# Tuning a minibinder against a uracil-DNA glycosylase family protein

The surface this binder covers on its target, a uracil-DNA glycosylase family protein, combines two largely hydrophobic strands with several nearby loops. The 63-residue binder lays its own strand between those two and sets its helices against the loops.

Target sequence: MDFYYPNLNNDMWRIVGLLFFGDKDHFLNDTRKAFCREQIIDFLNEKGIALFDTASSIRRLQDNASDKFLEVVQPTDIAALLRQLPECRAIVTTGQKATDTLRAQLEVEEPKVGDYAEFVFEGRAMRLYRMPSSSRAYPLALDKKAAAYRIMYQDLQMVI

Starting binder: QHYLLLILDYPANRDGEGDRLIAEAGGFTEDEYNAFLETFTDEELENISLEEFHRRFREARAQ

Structure prediction before any mutation:
Amino acid sequence: MDFYYPNLNNDMWRIVGLLFFGDKDHFLNDTRKAFCREQIIDFLNEKGIALFDTASSIRRLQDNASDKFLEVVQPTDIAALLRQLPECRAIVTTGQKATDTLRAQLEVEEPKVGDYAEFVFEGRAMRLYRMPSSSRAYPLALDKKAAAYRIMYQDLQMVI
Amino acid sequence: QHYLLLILDYPANRDGEGDRLIAEAGGFTEDEYNAFLETFTDEELENISLEEFHRRFREARAQ
Repeated sequence: MDFYYPNLNNDMWRIVGLLFFGDKDHFLNDTRKAFCREQIIDFLNEKGIALFDTASSIRRLQDNASDKFLEVVQPTDIAALLRQLPECRAIVTTGQKATDTLRAQLEVEEPKVGDYAEFVFEGRAMRLYRMPSSSRAYPLALDKKAAAYRIMYQDLQMVI
Repeated sequence: QHYLLLILDYPANRDGEGDRLIAEAGGFTEDEYNAFLETFTDEELENISLEEFHRRFREARAQ
């Protein structure tokens, strides 16, 4: 699947499937070898959920002496992103690196994993939620990851 | 479109180091992983590094 969290070893869409549909496999396609991009996008639009990376990759053309590509990772301008999303009231980061990248740009205390911190962005009251990584290699079982995410989705009135 | 929530992730954390650690273990079942997780307290899991956790997991599987 050409979208965010495409790998079958990532639990992001299984957490959503479990919490919103009672089925961890809800977003799997008919072959069960990929997630269904269209169903995920429809869900995200219905709930008002945006996704973005905390960094981008920049490829520079090769120098005159070799065919080597240089990749430069630049942080996403999070303030510019939030200005494009005027109704956004919460940010979720799903790992230490994403949390660090955000906190390099915004004044907010680091929450404990599974918890949130409040901050103000240009007069707008905001929450930063720090969630366990959705990677299957993260040392937390799917049901415990889902329980942490459930609290956040309940706070936002997206799930009962 | 009205977006209430923004999910941000660092690209390498989505599909990078986690996928490498799973591959180095040669894959594992959910039941096997959950059984190993239950040998830890919640405090131990909060304080252990990802690399050290997977080192111990591979060691335990080799027995």

All structures and changes in binding described here are calculated, and none is measured. Each step makes one or more substitutions in the baseline, the best binder so far, and is judged against it.

## The second helix

L37M leaves predicted binding essentially unchanged. Binder Leu37 rests against target Pro139, Leu140 and Ala141, and methionine keeps the first two contacts. A flexible hydrophobic side chain of similar size seems to serve about as well, and the baseline stays.

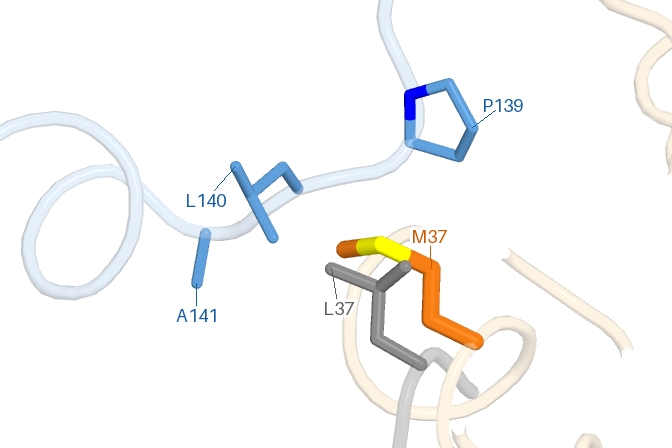
L37M beside target Pro139, Leu140 and Ala141, with the old side chain gray, the new one orange and target residues blue. In every panel, a dashed line is a polar contact in that particular model; some don't hold up in repeat predictions, and the text doesn't count them.

## The strand and its neighbors

L8V/D15T is disfavored by the calculation. Binder Leu8 lies among target Phe52, Thr54, Ile78 and Ile91, while binder Asp15 only grazes the target. The variant cannot be placed reliably, so there are no new contacts to explain the result.

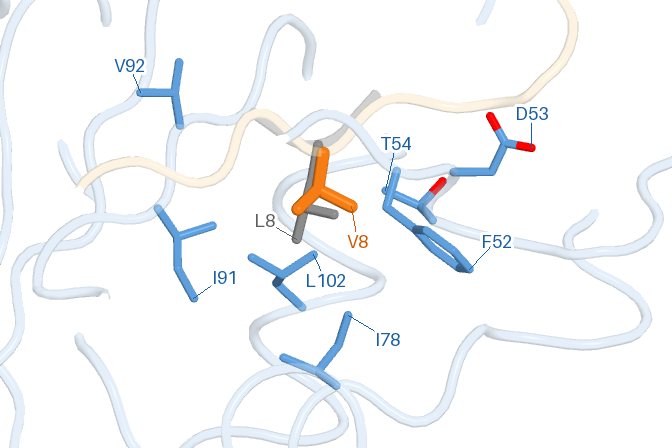
L8V near target Phe52, Thr54, Ile78 and Ile91.

Y10P is predicted to strengthen binding and becomes the baseline. Tyrosine touches target Ala55 and Lys97, whereas proline touches Ile58 and Lys97. The binder strand also slides by one residue, so its Leu4 replaces its Leu5 in backbone bonds to target Gly48 and Ala50. Proline restricts the backbone, which may encourage this alignment.

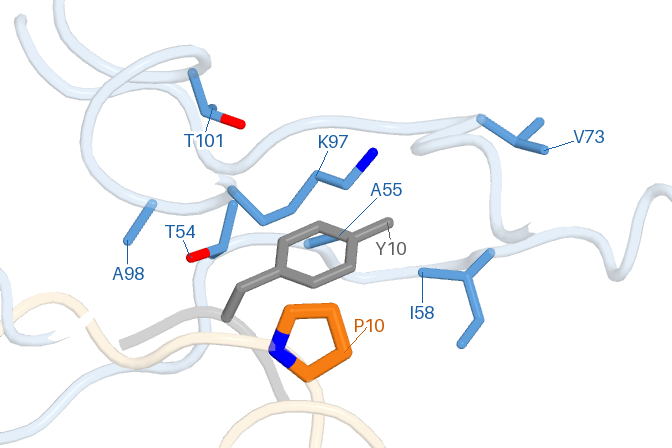
Y10P near target Ala55, Ile58 and Lys97.

The calculation disfavors H2I/L4I/Y33R. Binder Ile2 keeps most of histidine's contacts, but Ile4 loses target Ala90 and Val92, perhaps because isoleucine branches closer to the backbone than leucine. Binder Arg33 trades tyrosine's hydrogen bonds to the backbone of target Ala137 and Tyr138 for one to Leu140, near the like-charged target Lys145. Any of these could contribute, and none is kept.

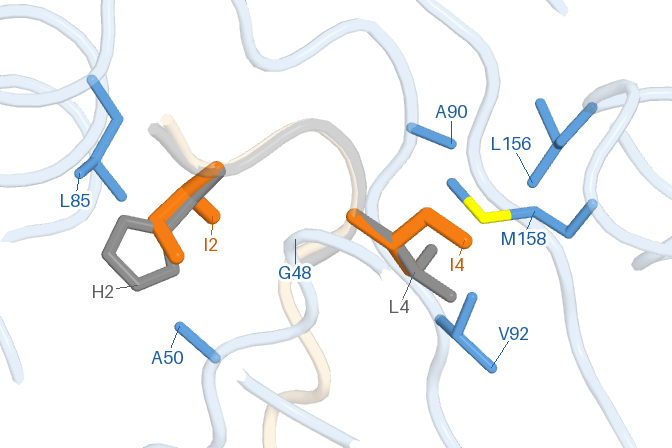
L4I and H2I among target Gly48, Ala50, Leu85, Ala90 and Val92.

L4Y/I22L/L37Y is predicted to weaken binding greatly. The binder shifts, and its Tyr4 leaves leucine's hydrophobic site for target Gly48 and Glu87, possibly because the ring is too large. Binder Leu22 loses target Asn9. Binder Tyr37 gains a hydrogen bond to the backbone of target Leu140 but gives up leucine's packing.

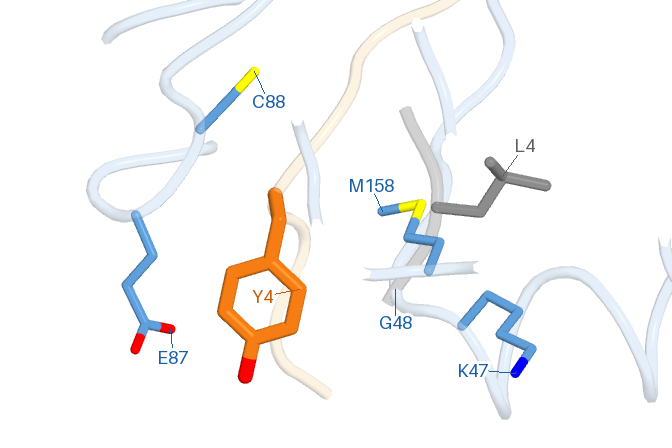
L4Y near target Gly48 and Glu87, with the old binder laid onto the new pose.

L4P/I7A/T29S is strongly disfavored by the calculation. Proline lacks the amide hydrogen that binder Leu4 offers for strand pairing, and the strand realigns. Binder Ala7 loses isoleucine's hold on target Thr54, Ile78, Ile91 and Leu102, while Ser29 loses a faint contact with target Arg136. The strand substitutions are the likelier causes, though neither is tested alone.

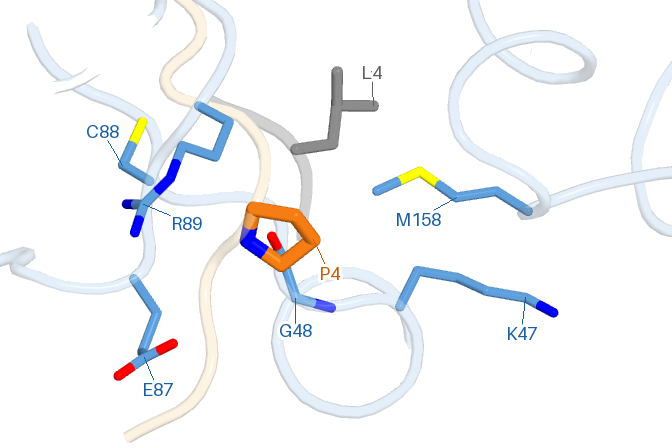
L4P near target Gly48, Arg89 and Met158, with the old binder laid onto the new pose.

Predicted binding is much weaker with L8T/D9N/L37K. In the baseline, binder Leu8 meets target Tyr4, Tyr5 and Leu51, binder Asp9 bonds to the backbone of target Ala98, and binder Leu37 covers the loop around target Pro139. Two hydrophobic side chains turn polar and a negative charge disappears, but no dependable complex emerges to show which matters.

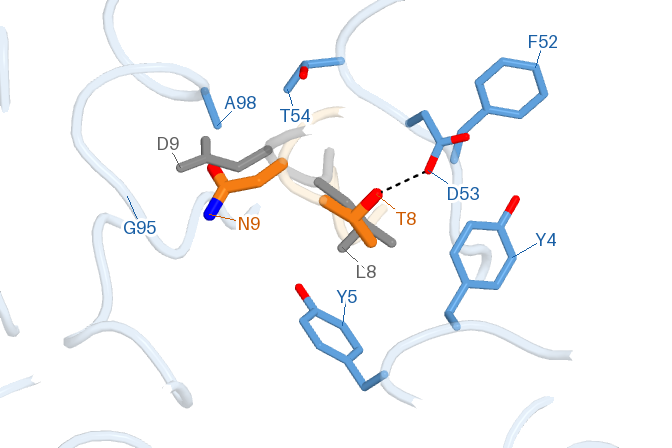
L8T and D9N near target Tyr4, Tyr5, Gly95 and Ala98.

The calculation also weighs heavily against L6S/R14S. Binder Ser6 retains the backbone bonds to target Ala50 and Phe52 but loses leucine's contacts with Leu51 and Val92. Binder Ser14 gives up arginine's salt bridge to target Asp53 and most of its contact with Tyr5. Backbone pairing apparently cannot make up for the lost side chains.

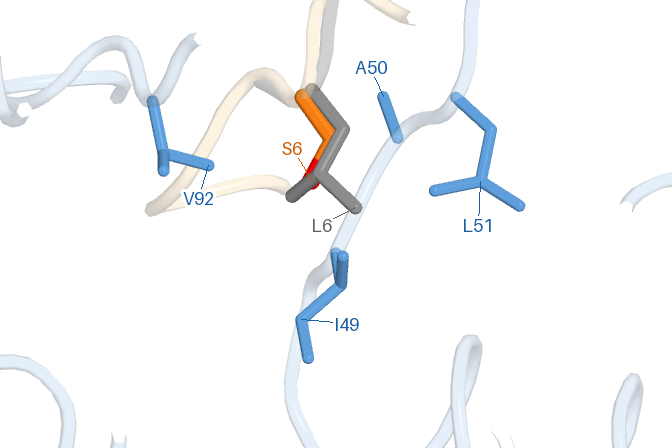
L6S beside target Ile49, Ala50, Leu51 and Val92.

## The helices facing the Arg136 loop

Y33K/D42K/L50M is favored by the calculation, and all three substitutions enter the baseline. Binder Lys33 bonds to the backbone of target Arg136, Tyr138 and Leu140; an amino group suits such clustered carbonyls, even with target Lys145 nearby. Binder Met50 settles against target Ala137 and Tyr138, which leucine only brushes. Binder Lys42 forfeits aspartate's salt bridge to target Lys144, and the binder repositions, so the credit cannot be divided.

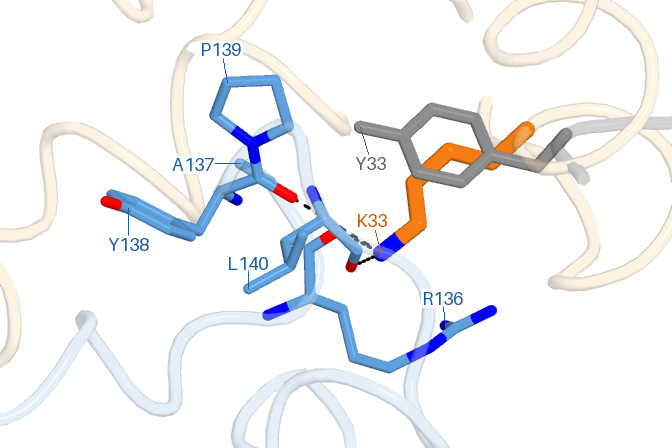
Y33K beside target Arg136, Tyr138 and Leu140.

## The strand's end and the first helix

L8P/H54W is predicted to strengthen binding, and both substitutions are carried forward. Binder Leu8, by now against target Phe52, Ile91 and Leu102, gives way to a proline against Tyr4 and Tyr5 as the strand realigns. Binder Trp54 keeps histidine's contact and hydrogen bond with target Ala137. Proline may steady the strand's end, or the larger ring may cover the loop better.

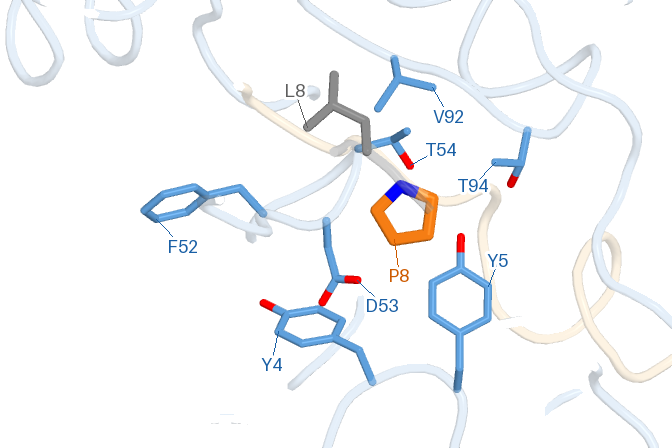
L8P near target Tyr4, Tyr5 and Phe52.

L6K/R14E/D19Q is predicted to weaken binding. Binder Lys6 keeps leucine's contacts and adds target Met12, but brings a charge into hydrophobic surroundings. Binder Glu14 loses target Tyr5, while Gln19 preserves the hydrogen bond to target Asn7. The first two changes are the more plausible costs.

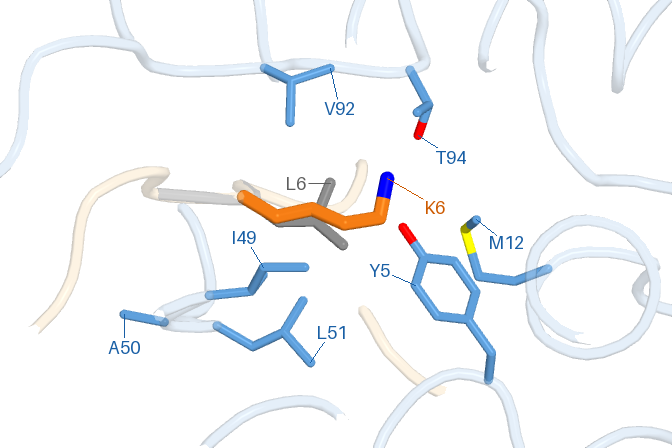
L6K among target Tyr5, Met12, Leu51 and Val92.

The calculation strongly disfavors P11N/D15Q. Binder Pro11 has no lasting target contact, and binder Asp15 hydrogen-bonds to target Asn10. Losing proline's rigidity or disturbing that bond could matter, but the variant's placement is too uncertain to tell.

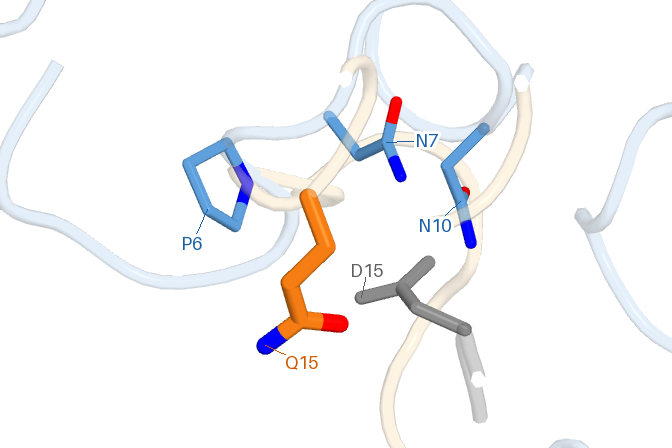
D15Q near target Pro6, Asn7 and Asn10, with the variant laid onto the earlier design's pose.

## Along the loop from Arg136 to Ala141

I22Q is predicted to weaken binding sharply. Binder Ile22 nestles against target Asn9, Arg136 and Ala137, whereas glutamine merely skims the first two. Since leucine also loses its contact here, shape probably matters along with hydrophobicity.

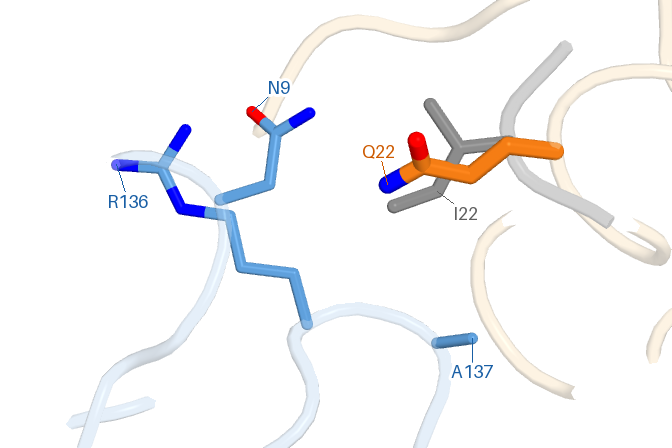
I22Q beside target Asn9, Arg136 and Ala137.

I48W is heavily disfavored by the calculation. Binder Ile48 has only a glancing contact with target Pro139, and tryptophan makes no stable one. So small a difference does not explain the result, though the bulky ring might disturb the binder's own fold.

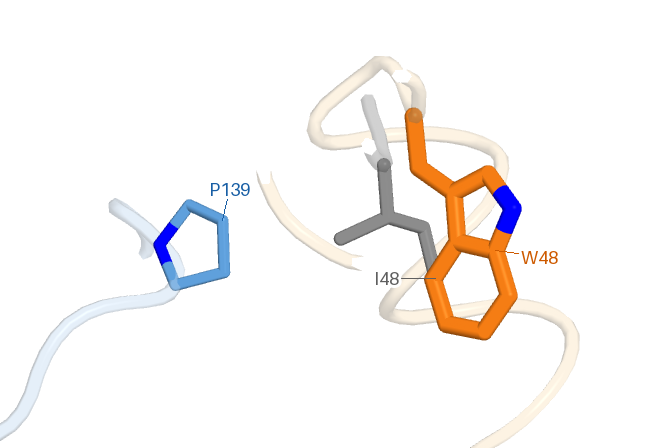
I48W near target Pro139.

With K33Q, predicted binding falls steeply. Of lysine's three bonds to the target backbone, glutamine keeps only the one to Arg136. Removing the charge near target Lys145 does not compensate, suggesting that lysine's hydrogen bonds outweigh any repulsion.

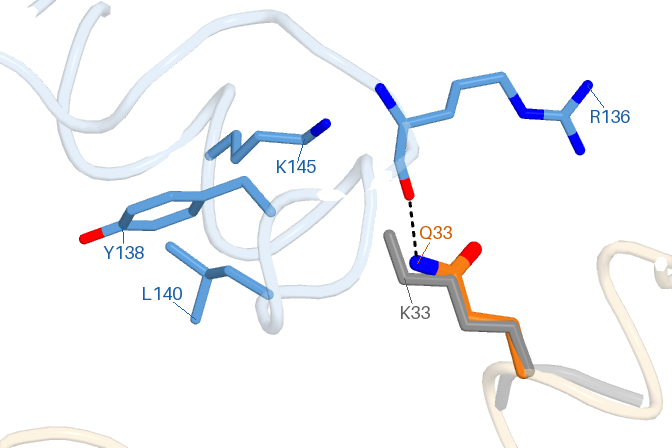
K33Q among target Arg136, Tyr138, Leu140 and Lys145.

L37W is predicted to weaken binding substantially. Tryptophan keeps all three of leucine's contacts and adds a hydrogen bond to the backbone of target Pro139, yet binder Phe28 loses its backbone bond to target Arg136. The ring may displace the binder slightly, which would fit the tolerance of methionine and the poor showing of the tyrosine variant.

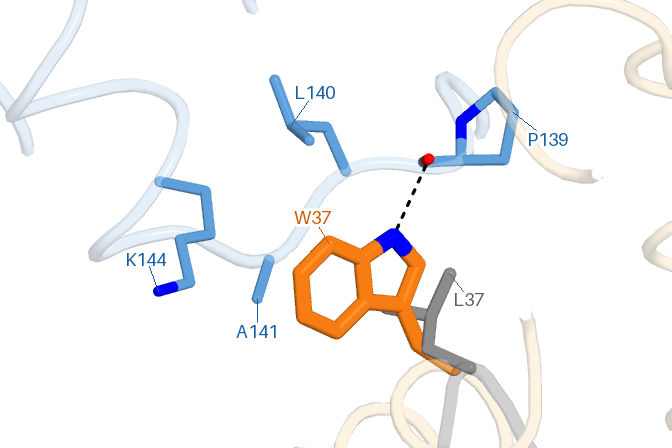
L37W beside target Pro139, Leu140 and Ala141.

## What the target asks of a binder

The best design carries L8P/Y10P/Y33K/D42K/L50M/H54W. It is strongly favored over the starting binder by the calculation, and its interface is modelled with confidence.

Final binder: QHYLLLIPDPPANRDGEGDRLIAEAGGFTEDEKNAFLETFTKEELENISMEEFWRRFREARAQ

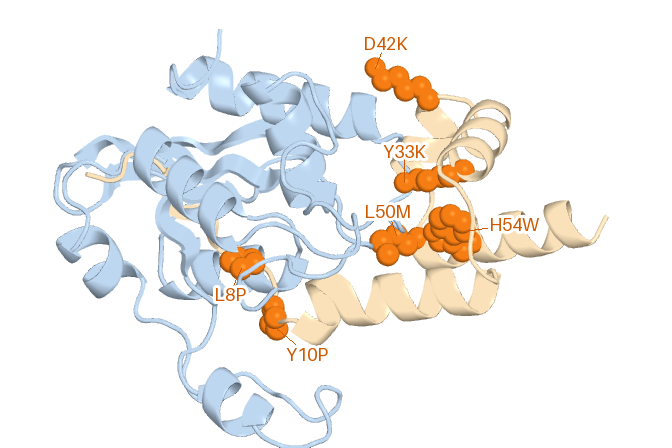
The whole final complex, with the target pale blue, the binder pale orange and side chains that differ from the start as orange spheres.

The predictions favor a hydrophobic binder strand, Leu4 through Ile7, whose backbone pairs with the target's Gly48 to Phe52 on one side and Ala90 to Val92 on the other. They favor proline at binder position 10 and accept it at 8. In the first helix, the best design keeps Arg14 against target Tyr5, with Asp15 and Asp19 bonding to target Asn10 and Asn7.

At the target's Arg136 loop, the clearest predicted preferences are for isoleucine at binder position 22, lysine at 33 to bond with the backbone, and leucine or methionine at 37. Binder Met50 and Trp54 also cover this loop, though neither is tested alone.

The predictions argue against glutamine at binder positions 22 and 33, and tryptophan at 37 and 48. With less certainty, because the substitutions come in groups, they discourage replacing Leu4, shortening Ile7, making position 6 polar, or removing Arg14 or Asp15.